Target, the bacterial hydrogenase maturation factor HypA: MHEMSLASALMEEIDRISRQNNILRIDEVELRIGVLKQVVPQVMEEAFRAVSLGTLAEGAILRQVEIGARALCEDCGMEFVPAPDDFLCPVCGKFSRNLLEGDEILLGSLTCVT

Starting design, a helical minibinder of 75 residues: NEEKDERILGGVREMREEALSDPDLREPIKIWLKWMLEWVIKEGEARGISKEAKEELIEMIEELIELIEELEEED

Structure prediction before any mutation:
Amino acid sequence: MHEMSLASALMEEIDRISRQNNILRIDEVELRIGVLKQVVPQVMEEAFRAVSLGTLAEGAILRQVEIGARALCEDCGMEFVPAPDDFLCPVCGKFSRNLLEGDEILLGSLTCVT
Amino acid sequence: NEEKDERILGGVREMREEALSDPDLREPIKIWLKWMLEWVIKEGEARGISKEAKEELIEMIEELIELIEELEEED
Repeated sequence: MHEMSLASALMEEIDRISRQNNILRIDEVELRIGVLKQVVPQVMEEAFRAVSLGTLAEGAILRQVEIGARALCEDCGMEFVPAPDDFLCPVCGKFSRNLLEGDEILLGSLTCVT
Repeated sequence: NEEKDERILGGVREMREEALSDPDLREPIKIWLKWMLEWVIKEGEARGISKEAKEELIEMIEELIELIEELEEED
């Protein structure tokens, strides 16, 4: 399951940061998710709850923040906001594959007890 | 409408050409195609895509995703 793999990777990152900073407990995790990752929030929350059982992040709130898509037209240099039905440059009408934002998944912040 | 149908269909055809010619674009294009597929299935007709174009888009997108995944497995 896509969300389970993402949750596992997130938990590994949380573990690494927690050991480096002597964190005792995680109360909230901010996860920033690009719209093109197509994460289903309820499924992601359930996946994170499962992978965090028995860890310092058990019971933590997973706060998911959507990152919108932005693209750059390589032909005319215009930045635009693509959508599934409007992904061509509004000036030249060509598909752009140069995504500036929207294809990332990032750990934003941790609310923790040290 | 017919103009919107042609723009979206043309975009998918362009993505196919790029994915075949540039292996580095395959993962980005696959991500984009999955985003389009969900939208076409759920909202396409309400947003002005004809029923005929919807059926064609779903088939083209699914076939292209499968083609990309097959190419990735051969590597």

The site on HypA is mostly loop. One stretch runs from Pro82 to Leu88, placing the acidic Asp85 and Asp86 between the nonpolar Pro84 and Phe87. Another supplies Phe95, Arg97 and Leu99, while Val35, Leu36, Gln38 and Ala69 add further surface. The binder meets this site with two helices. On its first helix, Lys4, Arg7 and Ile8 face the target's aspartates, Met15 lies against the two phenylalanines, and Glu18 pairs with target Arg97. On its second, Trp32, Trp35, Met36 and Trp39 cover the target's prolines and their neighbors.

Every structure and outcome here is a computed estimate, plausible but never measured. Each candidate is compared with the reference, meaning the best design so far, and changes are always made to the binder.

The first candidate puts glutamate in place of Leu25 and tyrosine in place of Trp32, and it ranks about level with the start. Glu25 keeps its contact with target Arg97 and adds a salt bridge. Tyr32 still lies against target Pro82, Phe87 and Phe95, trading Leu99 for Leu36. A new charge pair need not be a net gain, perhaps because both partners must shed water to form it.

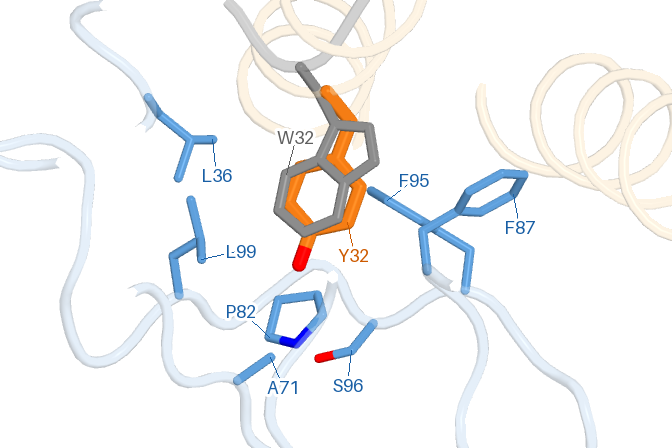
Tyrosine in place of Trp32, with the old side chain gray, the new one orange, and target residues including Leu36, Pro82, Phe87 and Phe95 blue. Each close-up shows one of several predicted models, with close polar atoms joined by dashes; some don't hold up in repeat predictions, and the text doesn't count them.

Arginine in place of Ile8, together with glycine in place of Glu18, is computed to be unfavorable. In the reference, Ile8 rests on target Asp85 and Glu18 pairs with target Arg97. The candidate cannot be placed reliably, so its contacts are unknown. Glycine cannot make that salt bridge and tends to loosen helices, but either change could be responsible.

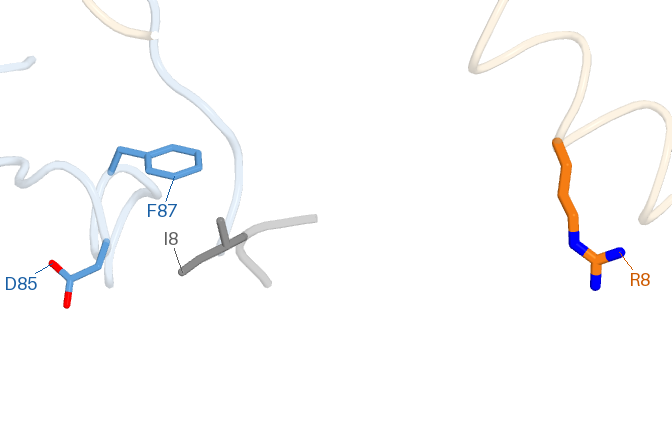
Arginine in place of Ile8, overlaid on the earlier design's pose, near target Asp85 and Phe87.

With leucine in place of Met36, the ranking hardly moves. The methionine lies against target Pro84 and Phe87, which the shorter, branched leucine only grazes, and the salt bridge from binder Glu18 to target Arg97 also disappears. Those contacts appear to count for little in this design.

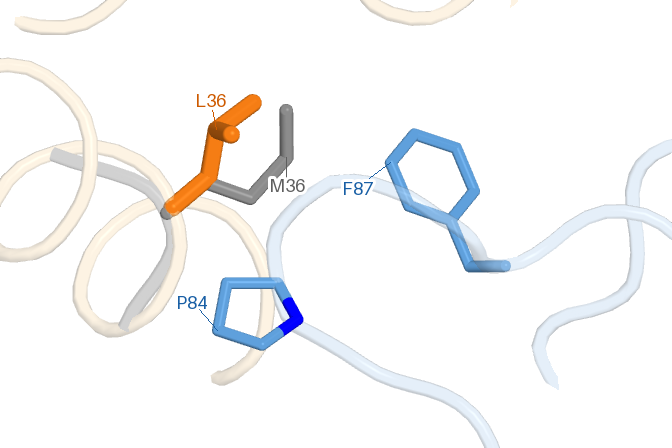
Leucine in place of Met36, beside target Pro84 and Phe87.

Phenylalanine in place of Leu25 and leucine in place of Glu38 come out roughly neutral. Both sit on the second helix, where Leu25 touches target Arg97 and Glu38 just reaches target Gln38. The new complex is too uncertain to show whether the added hydrophobic surface finds a partner.

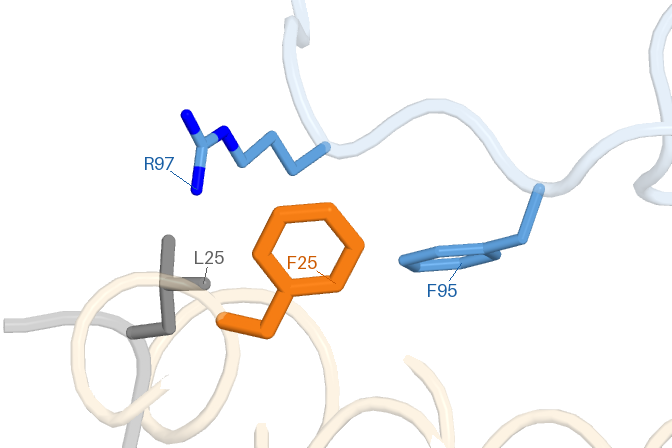
Phenylalanine in place of Leu25, with target Phe95 and Arg97.

Another candidate combines tyrosine in place of Glu18 with glutamine in place of both Lys34 and Trp39, and the calculation shows no real preference. The original side chains pair with target Arg97 (Glu18) and cover target Pro84 and Asp85 (Trp39), while Lys34 has a backbone hydrogen bond with target Gln38. Without a dependable pose, contacts cannot explain why replacing them costs so little.

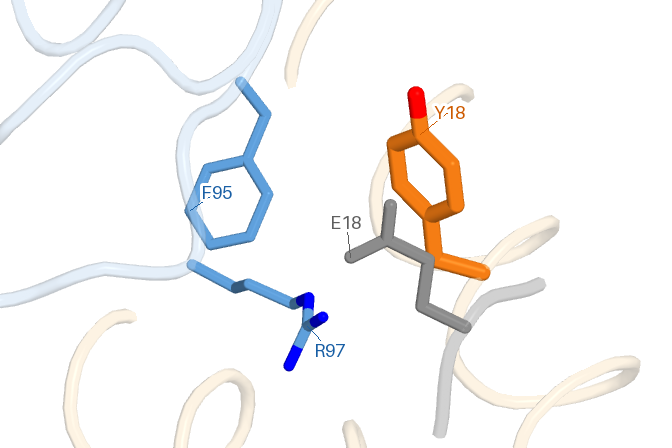
Tyrosine in place of Glu18, near target Phe95 and Arg97.

Lysine in place of Glu14 plus alanine in place of Glu18 leaves predicted binding about unchanged. Glu14 only brushes target Phe95, and alanine cannot keep the Glu18 salt bridge to target Arg97. The placement is again uncertain, though the tie hints that this bridge is dispensable. The starting design is still the reference.

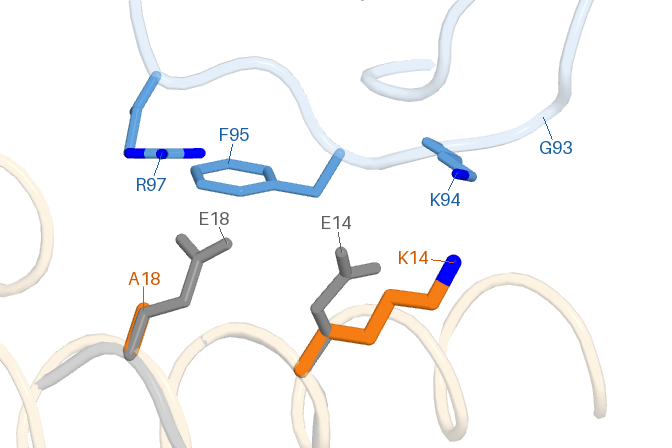
Lysine in place of Glu14 and alanine in place of Glu18, overlaid on the earlier pose, with target Gly93, Lys94, Phe95 and Arg97.

Leucine in place of Gly11 ranks far better. Having no side chain, the glycine on the first helix scarcely reaches target Phe87, whereas leucine settles against Phe87, Leu88 and Phe95. It probably fills an empty space over this hydrophobic patch, and it may also steady the helix. Nearby, binder Arg7 moves its salt bridge from target Asp86 to Asp85 and hydrogen bonds to that residue's backbone, as binder Lys4 lets go. Because the change comes alone, the credit belongs to Leu11, and this candidate becomes the reference.

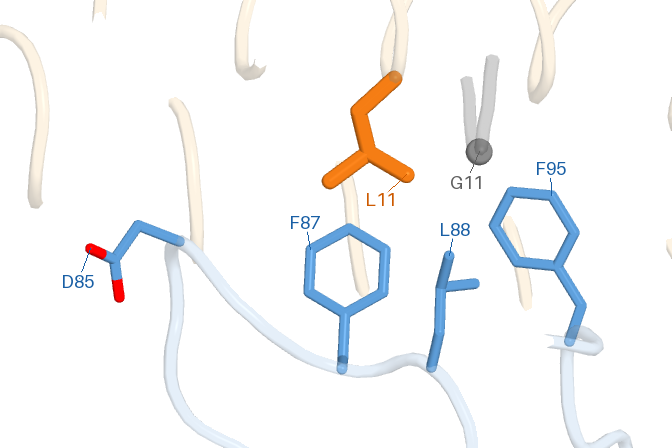
Leucine in place of Gly11, among target Asp85, Phe87, Leu88 and Phe95.

Glutamine in place of Arg7, valine in place of Leu11 and phenylalanine in place of Glu14 are together predicted to weaken binding. Gln7 loses both the salt bridge and the hydrogen bond to target Asp85. The shorter Val11 reaches only target Phe87, although Phe14 picks up target Leu88. The losses at positions 7 and 11 are both plausible causes, and this candidate cannot separate them.

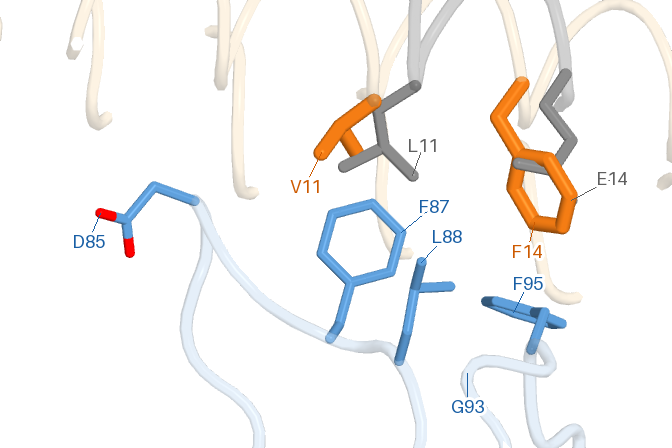
Valine in place of Leu11 and phenylalanine in place of Glu14, with target Phe87, Leu88 and Phe95.

Arginine in place of Glu38 makes little difference to the ranking. The glutamate leans on target Gln38, while the arginine only skims Gln38 and Val39. Tolerance of a full charge reversal suggests that this position contributes little.

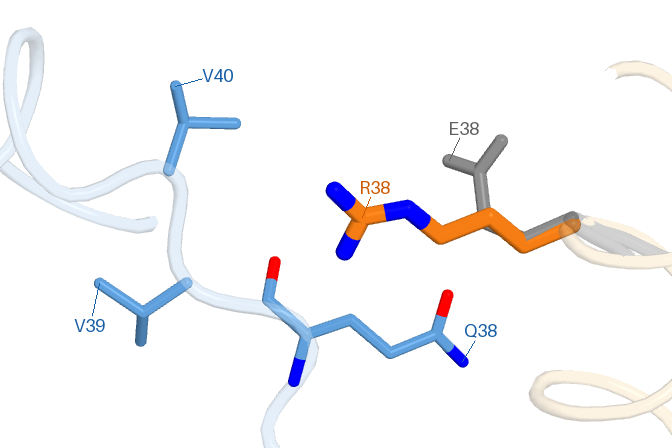
Arginine in place of Glu38, beside target Gln38, Val39 and Val40.

A candidate with serine in place of Glu14, glutamate in place of Asp24 and lysine in place of Glu38 ranks alongside the reference. Ser14 largely withdraws from target Phe95, the longer Glu24 forms a salt bridge with target Arg97, and Lys38 stays against target Gln38. The gain and loss may cancel, or both may be small.

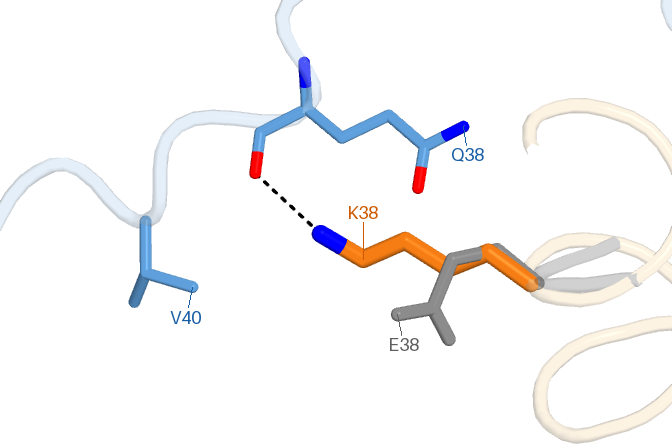
Lysine in place of Glu38, next to target Gln38 and Val40.

With glutamate in place of Leu11, alanine in place of Glu14 and tyrosine in place of Glu38, the design ranks far worse. No trustworthy pose emerges. Since other candidates tolerate changes at positions 14 and 38, suspicion falls on Glu11, which would put a charge where leucine meets target Phe87, Leu88 and Phe95. That remains an inference, as the changes arrive together.

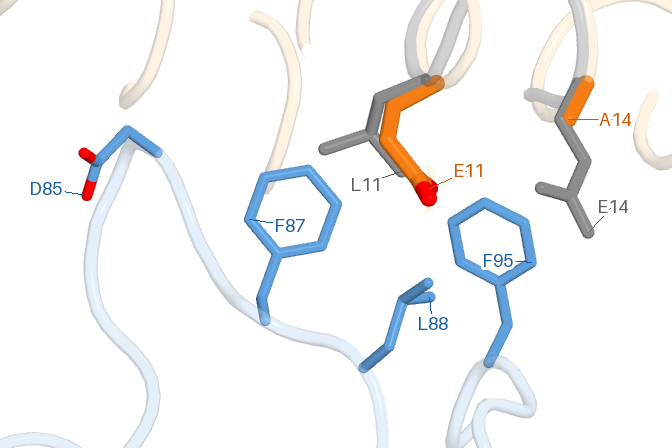
Glutamate in place of Leu11 and alanine in place of Glu14, overlaid on the earlier pose, with target Asp85, Phe87, Leu88 and Phe95.

Phenylalanine in place of Trp35 is disfavored by the calculation. The tryptophan's double ring spans target Leu36, Ala69, Pro82, Ala83 and Pro84, and the smaller ring keeps only Leu36 and Pro84. Target Phe95 also loses contacts with the binder's first helix and gains some with the second. Being aromatic is apparently not enough here, and the breadth of the ring seems to matter.

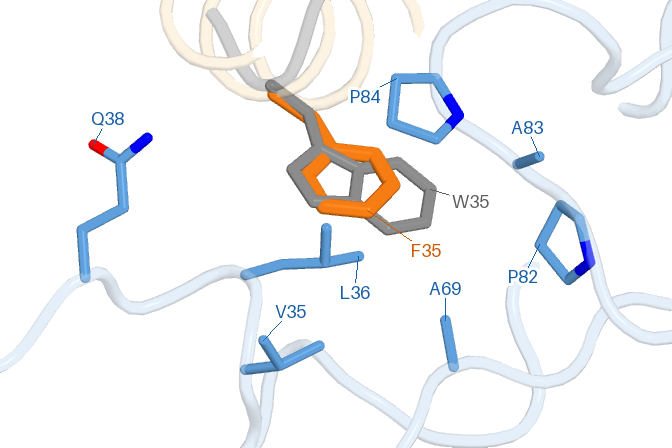
Phenylalanine in place of Trp35, facing target Leu36, Ala69, Pro82, Ala83 and Pro84.

Pairing arginine in place of Glu14 with glutamine in place of Trp32 gives a near tie. Arg14 stays on target Phe95 and adds a hydrogen bond to the backbone of Gly93. Gln32 gives up target Leu36, Pro82 and Leu99 but keeps Phe87, and it hydrogen bonds to the backbone of Ala83 and Pro84. The new polar contacts may make up for the lost nonpolar ones.

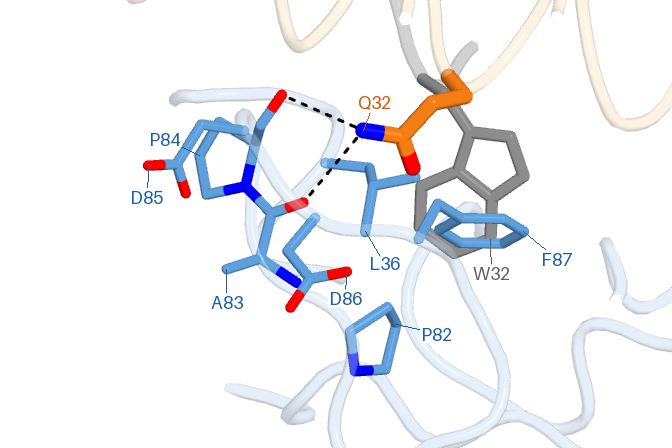
Glutamine in place of Trp32, near target Pro82, Ala83, Pro84 and Phe87.

Threonine in place of Ile8, methionine in place of Glu14 and glutamine in place of Glu38 are computed to be about neutral. Thr8 has no lasting hold on target Asp85, and the new glutamine makes only glancing contact with target Gln38. Met14 spreads over target Leu88 and Phe95, but binder Leu11 loses Phe95. Contact seems to be redistributed more than increased, and the reference still differs from the start only by Leu11.

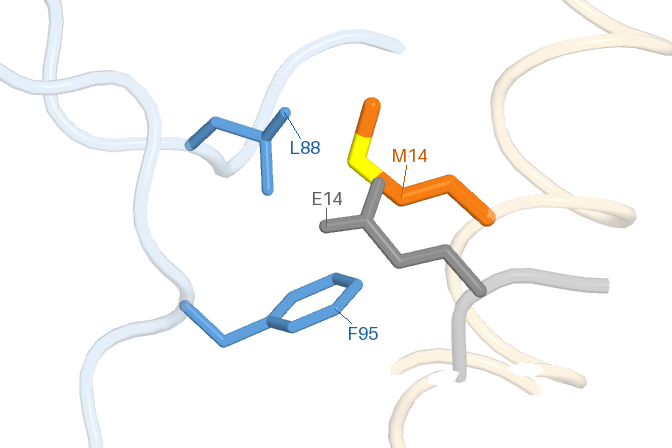
Methionine in place of Glu14, with target Leu88 and Phe95.

Threonine in place of Pro28 is favored by the calculation. Both residues lie against target Arg97 from the second helix, but threonine also hydrogen bonds to its backbone. Proline has neither a hydroxyl nor an amide hydrogen to offer, so the new bond is a reasonable explanation, although relief of proline's constraint on the helix could contribute. Thr28 joins the reference.

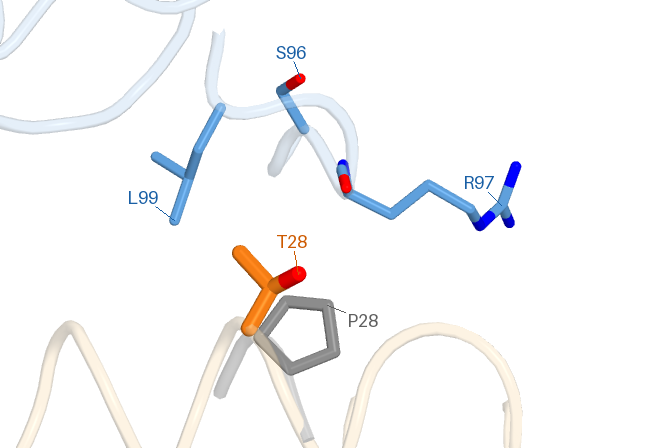
Threonine in place of Pro28, beside target Ser96, Arg97 and Leu99.

Leucine in place of Ile8 along with arginine in place of Glu14 is predicted to strengthen binding. Leu8 rests on target Asp85 just as isoleucine does, though leucine generally suits a helix better. Arg14 keeps target Phe95 and donates a hydrogen bond to the backbone of Gly93, which a charged glutamate side chain cannot do. That bond may help, but the same arginine gives only a tie when paired with Gln32, so neither change can claim the gain alone. Both are carried forward.

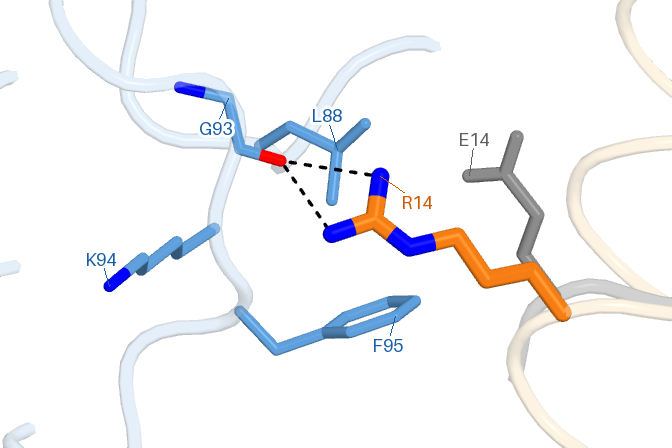
Arginine in place of Glu14, among target Leu88, Gly93, Lys94 and Phe95.

Putting glutamate in place of Asp22 leaves the ranking essentially where it is. This residue, in the loop between the binder's first two helices, loses its salt bridge to target Arg97. Meanwhile the hydrogen bond from binder Thr28 to that arginine's backbone, missing in the current reference model, reappears. Again, a charge pair with Arg97 looks optional.

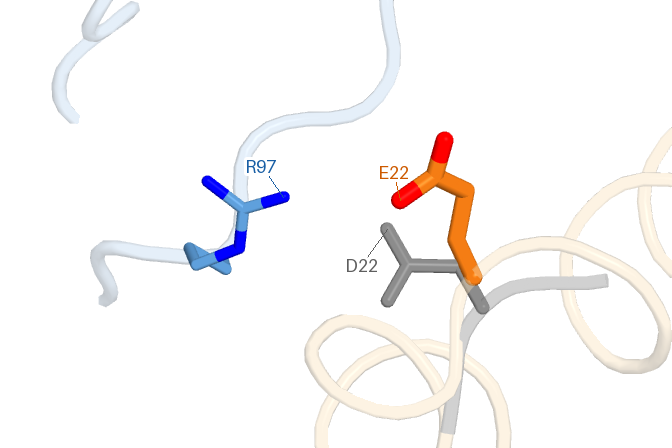
Glutamate in place of Asp22, with target Arg97.

The combination of valine in place of Met15 and leucine in place of Trp35 ranks worse. Val15 keeps target Phe87 but no longer reaches Phe95. Leu35 holds only target Pro84, giving up Leu36, Pro82 and Ala83. This fits the earlier cost of shrinking Trp35, although the valine may share the blame.

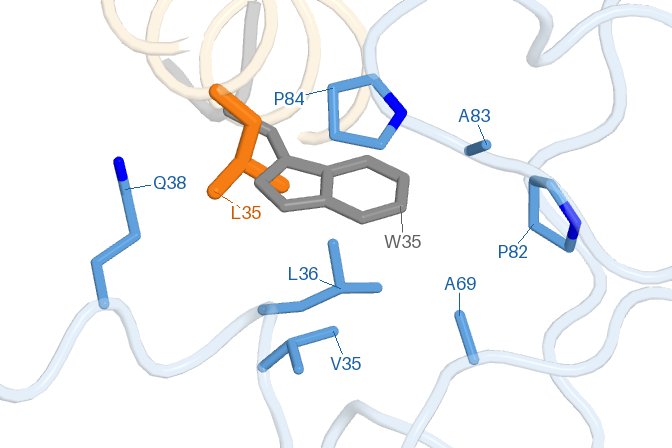
Leucine in place of Trp35, facing target Leu36, Pro82, Ala83 and Pro84.

Phenylalanine in place of both Trp32 and Met36, with lysine in place of Glu59, is computed to be favorable. Phe32 retains target Pro82, Phe87 and Leu99 and adds Leu36 and Phe95. Phe36 reaches target Pro84 and Asp85 as well as the Phe87 that methionine touches. Target Phe95 also shifts from binder Leu11, Arg14 and Glu18 to Leu25, Thr28 and Ile29. Lys59, on the third helix, has no consistent contact with the target, nor does the glutamate it replaces. A closer fit of the two rings is the likeliest reason, but none of these changes is tested alone. All three enter the reference.

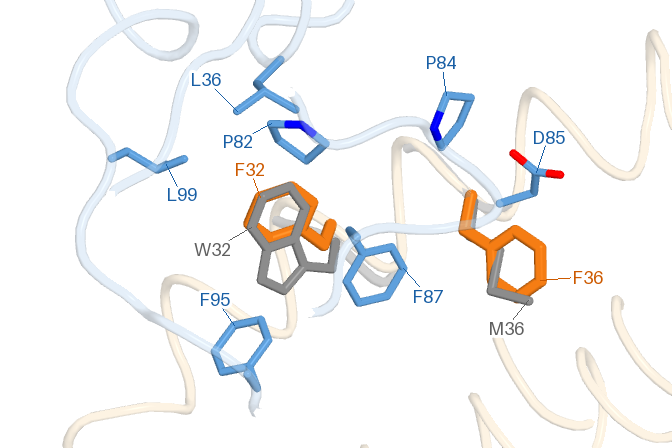
Phenylalanine in place of Trp32 and Met36, with target Leu36, Pro82, Pro84, Phe87, Phe95 and Leu99.

That candidate is the best design overall: NEEKDERLLGLVRRMREEALSDPDLRETIKIFLKWFLEWVIKEGEARGISKEAKEELIKMIEELIELIEELEEED

It carries Leu8, Leu11, Arg14, Thr28, Phe32, Phe36 and Lys59. It ranks far better than the start, and its interface is predicted with confidence.

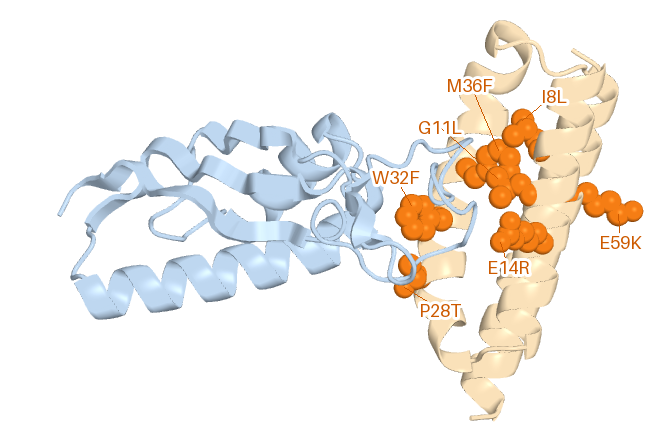
The whole final complex, with the target pale blue, the binder pale orange, and side chains that differ from the start as orange spheres.

What the predictions favor against HypA is, above all, hydrophobic cover for the loops around target Pro84, Phe87 and Phe95. The clearest evidence is for leucine at binder position 11, against target Phe87 and Leu88, and for a broad tryptophan at 35, across target Leu36 and Pro82 to Pro84. Methionine at 15 and phenylalanines at 32 and 36 complete this core, although their support comes from combined changes, and position 32 also accepts tyrosine or glutamine in the combinations tried.

Around the core, the favored designs offer hydrogen bonds to the target's backbone: binder Arg7 to Asp85, reinforced by a salt bridge, and binder Arg14 to Gly93. Threonine is preferred to proline at 28, though its bond to the backbone of target Arg97 comes and goes between models.

The predictions argue against shrinking Trp35 or leaving glycine at 11. Less directly, they warn against valine or glutamate at 11, and against pairing arginine at 8 with glycine at 18. They show little reward for extra salt bridges to target Arg97 or for changing the charge at binder position 38.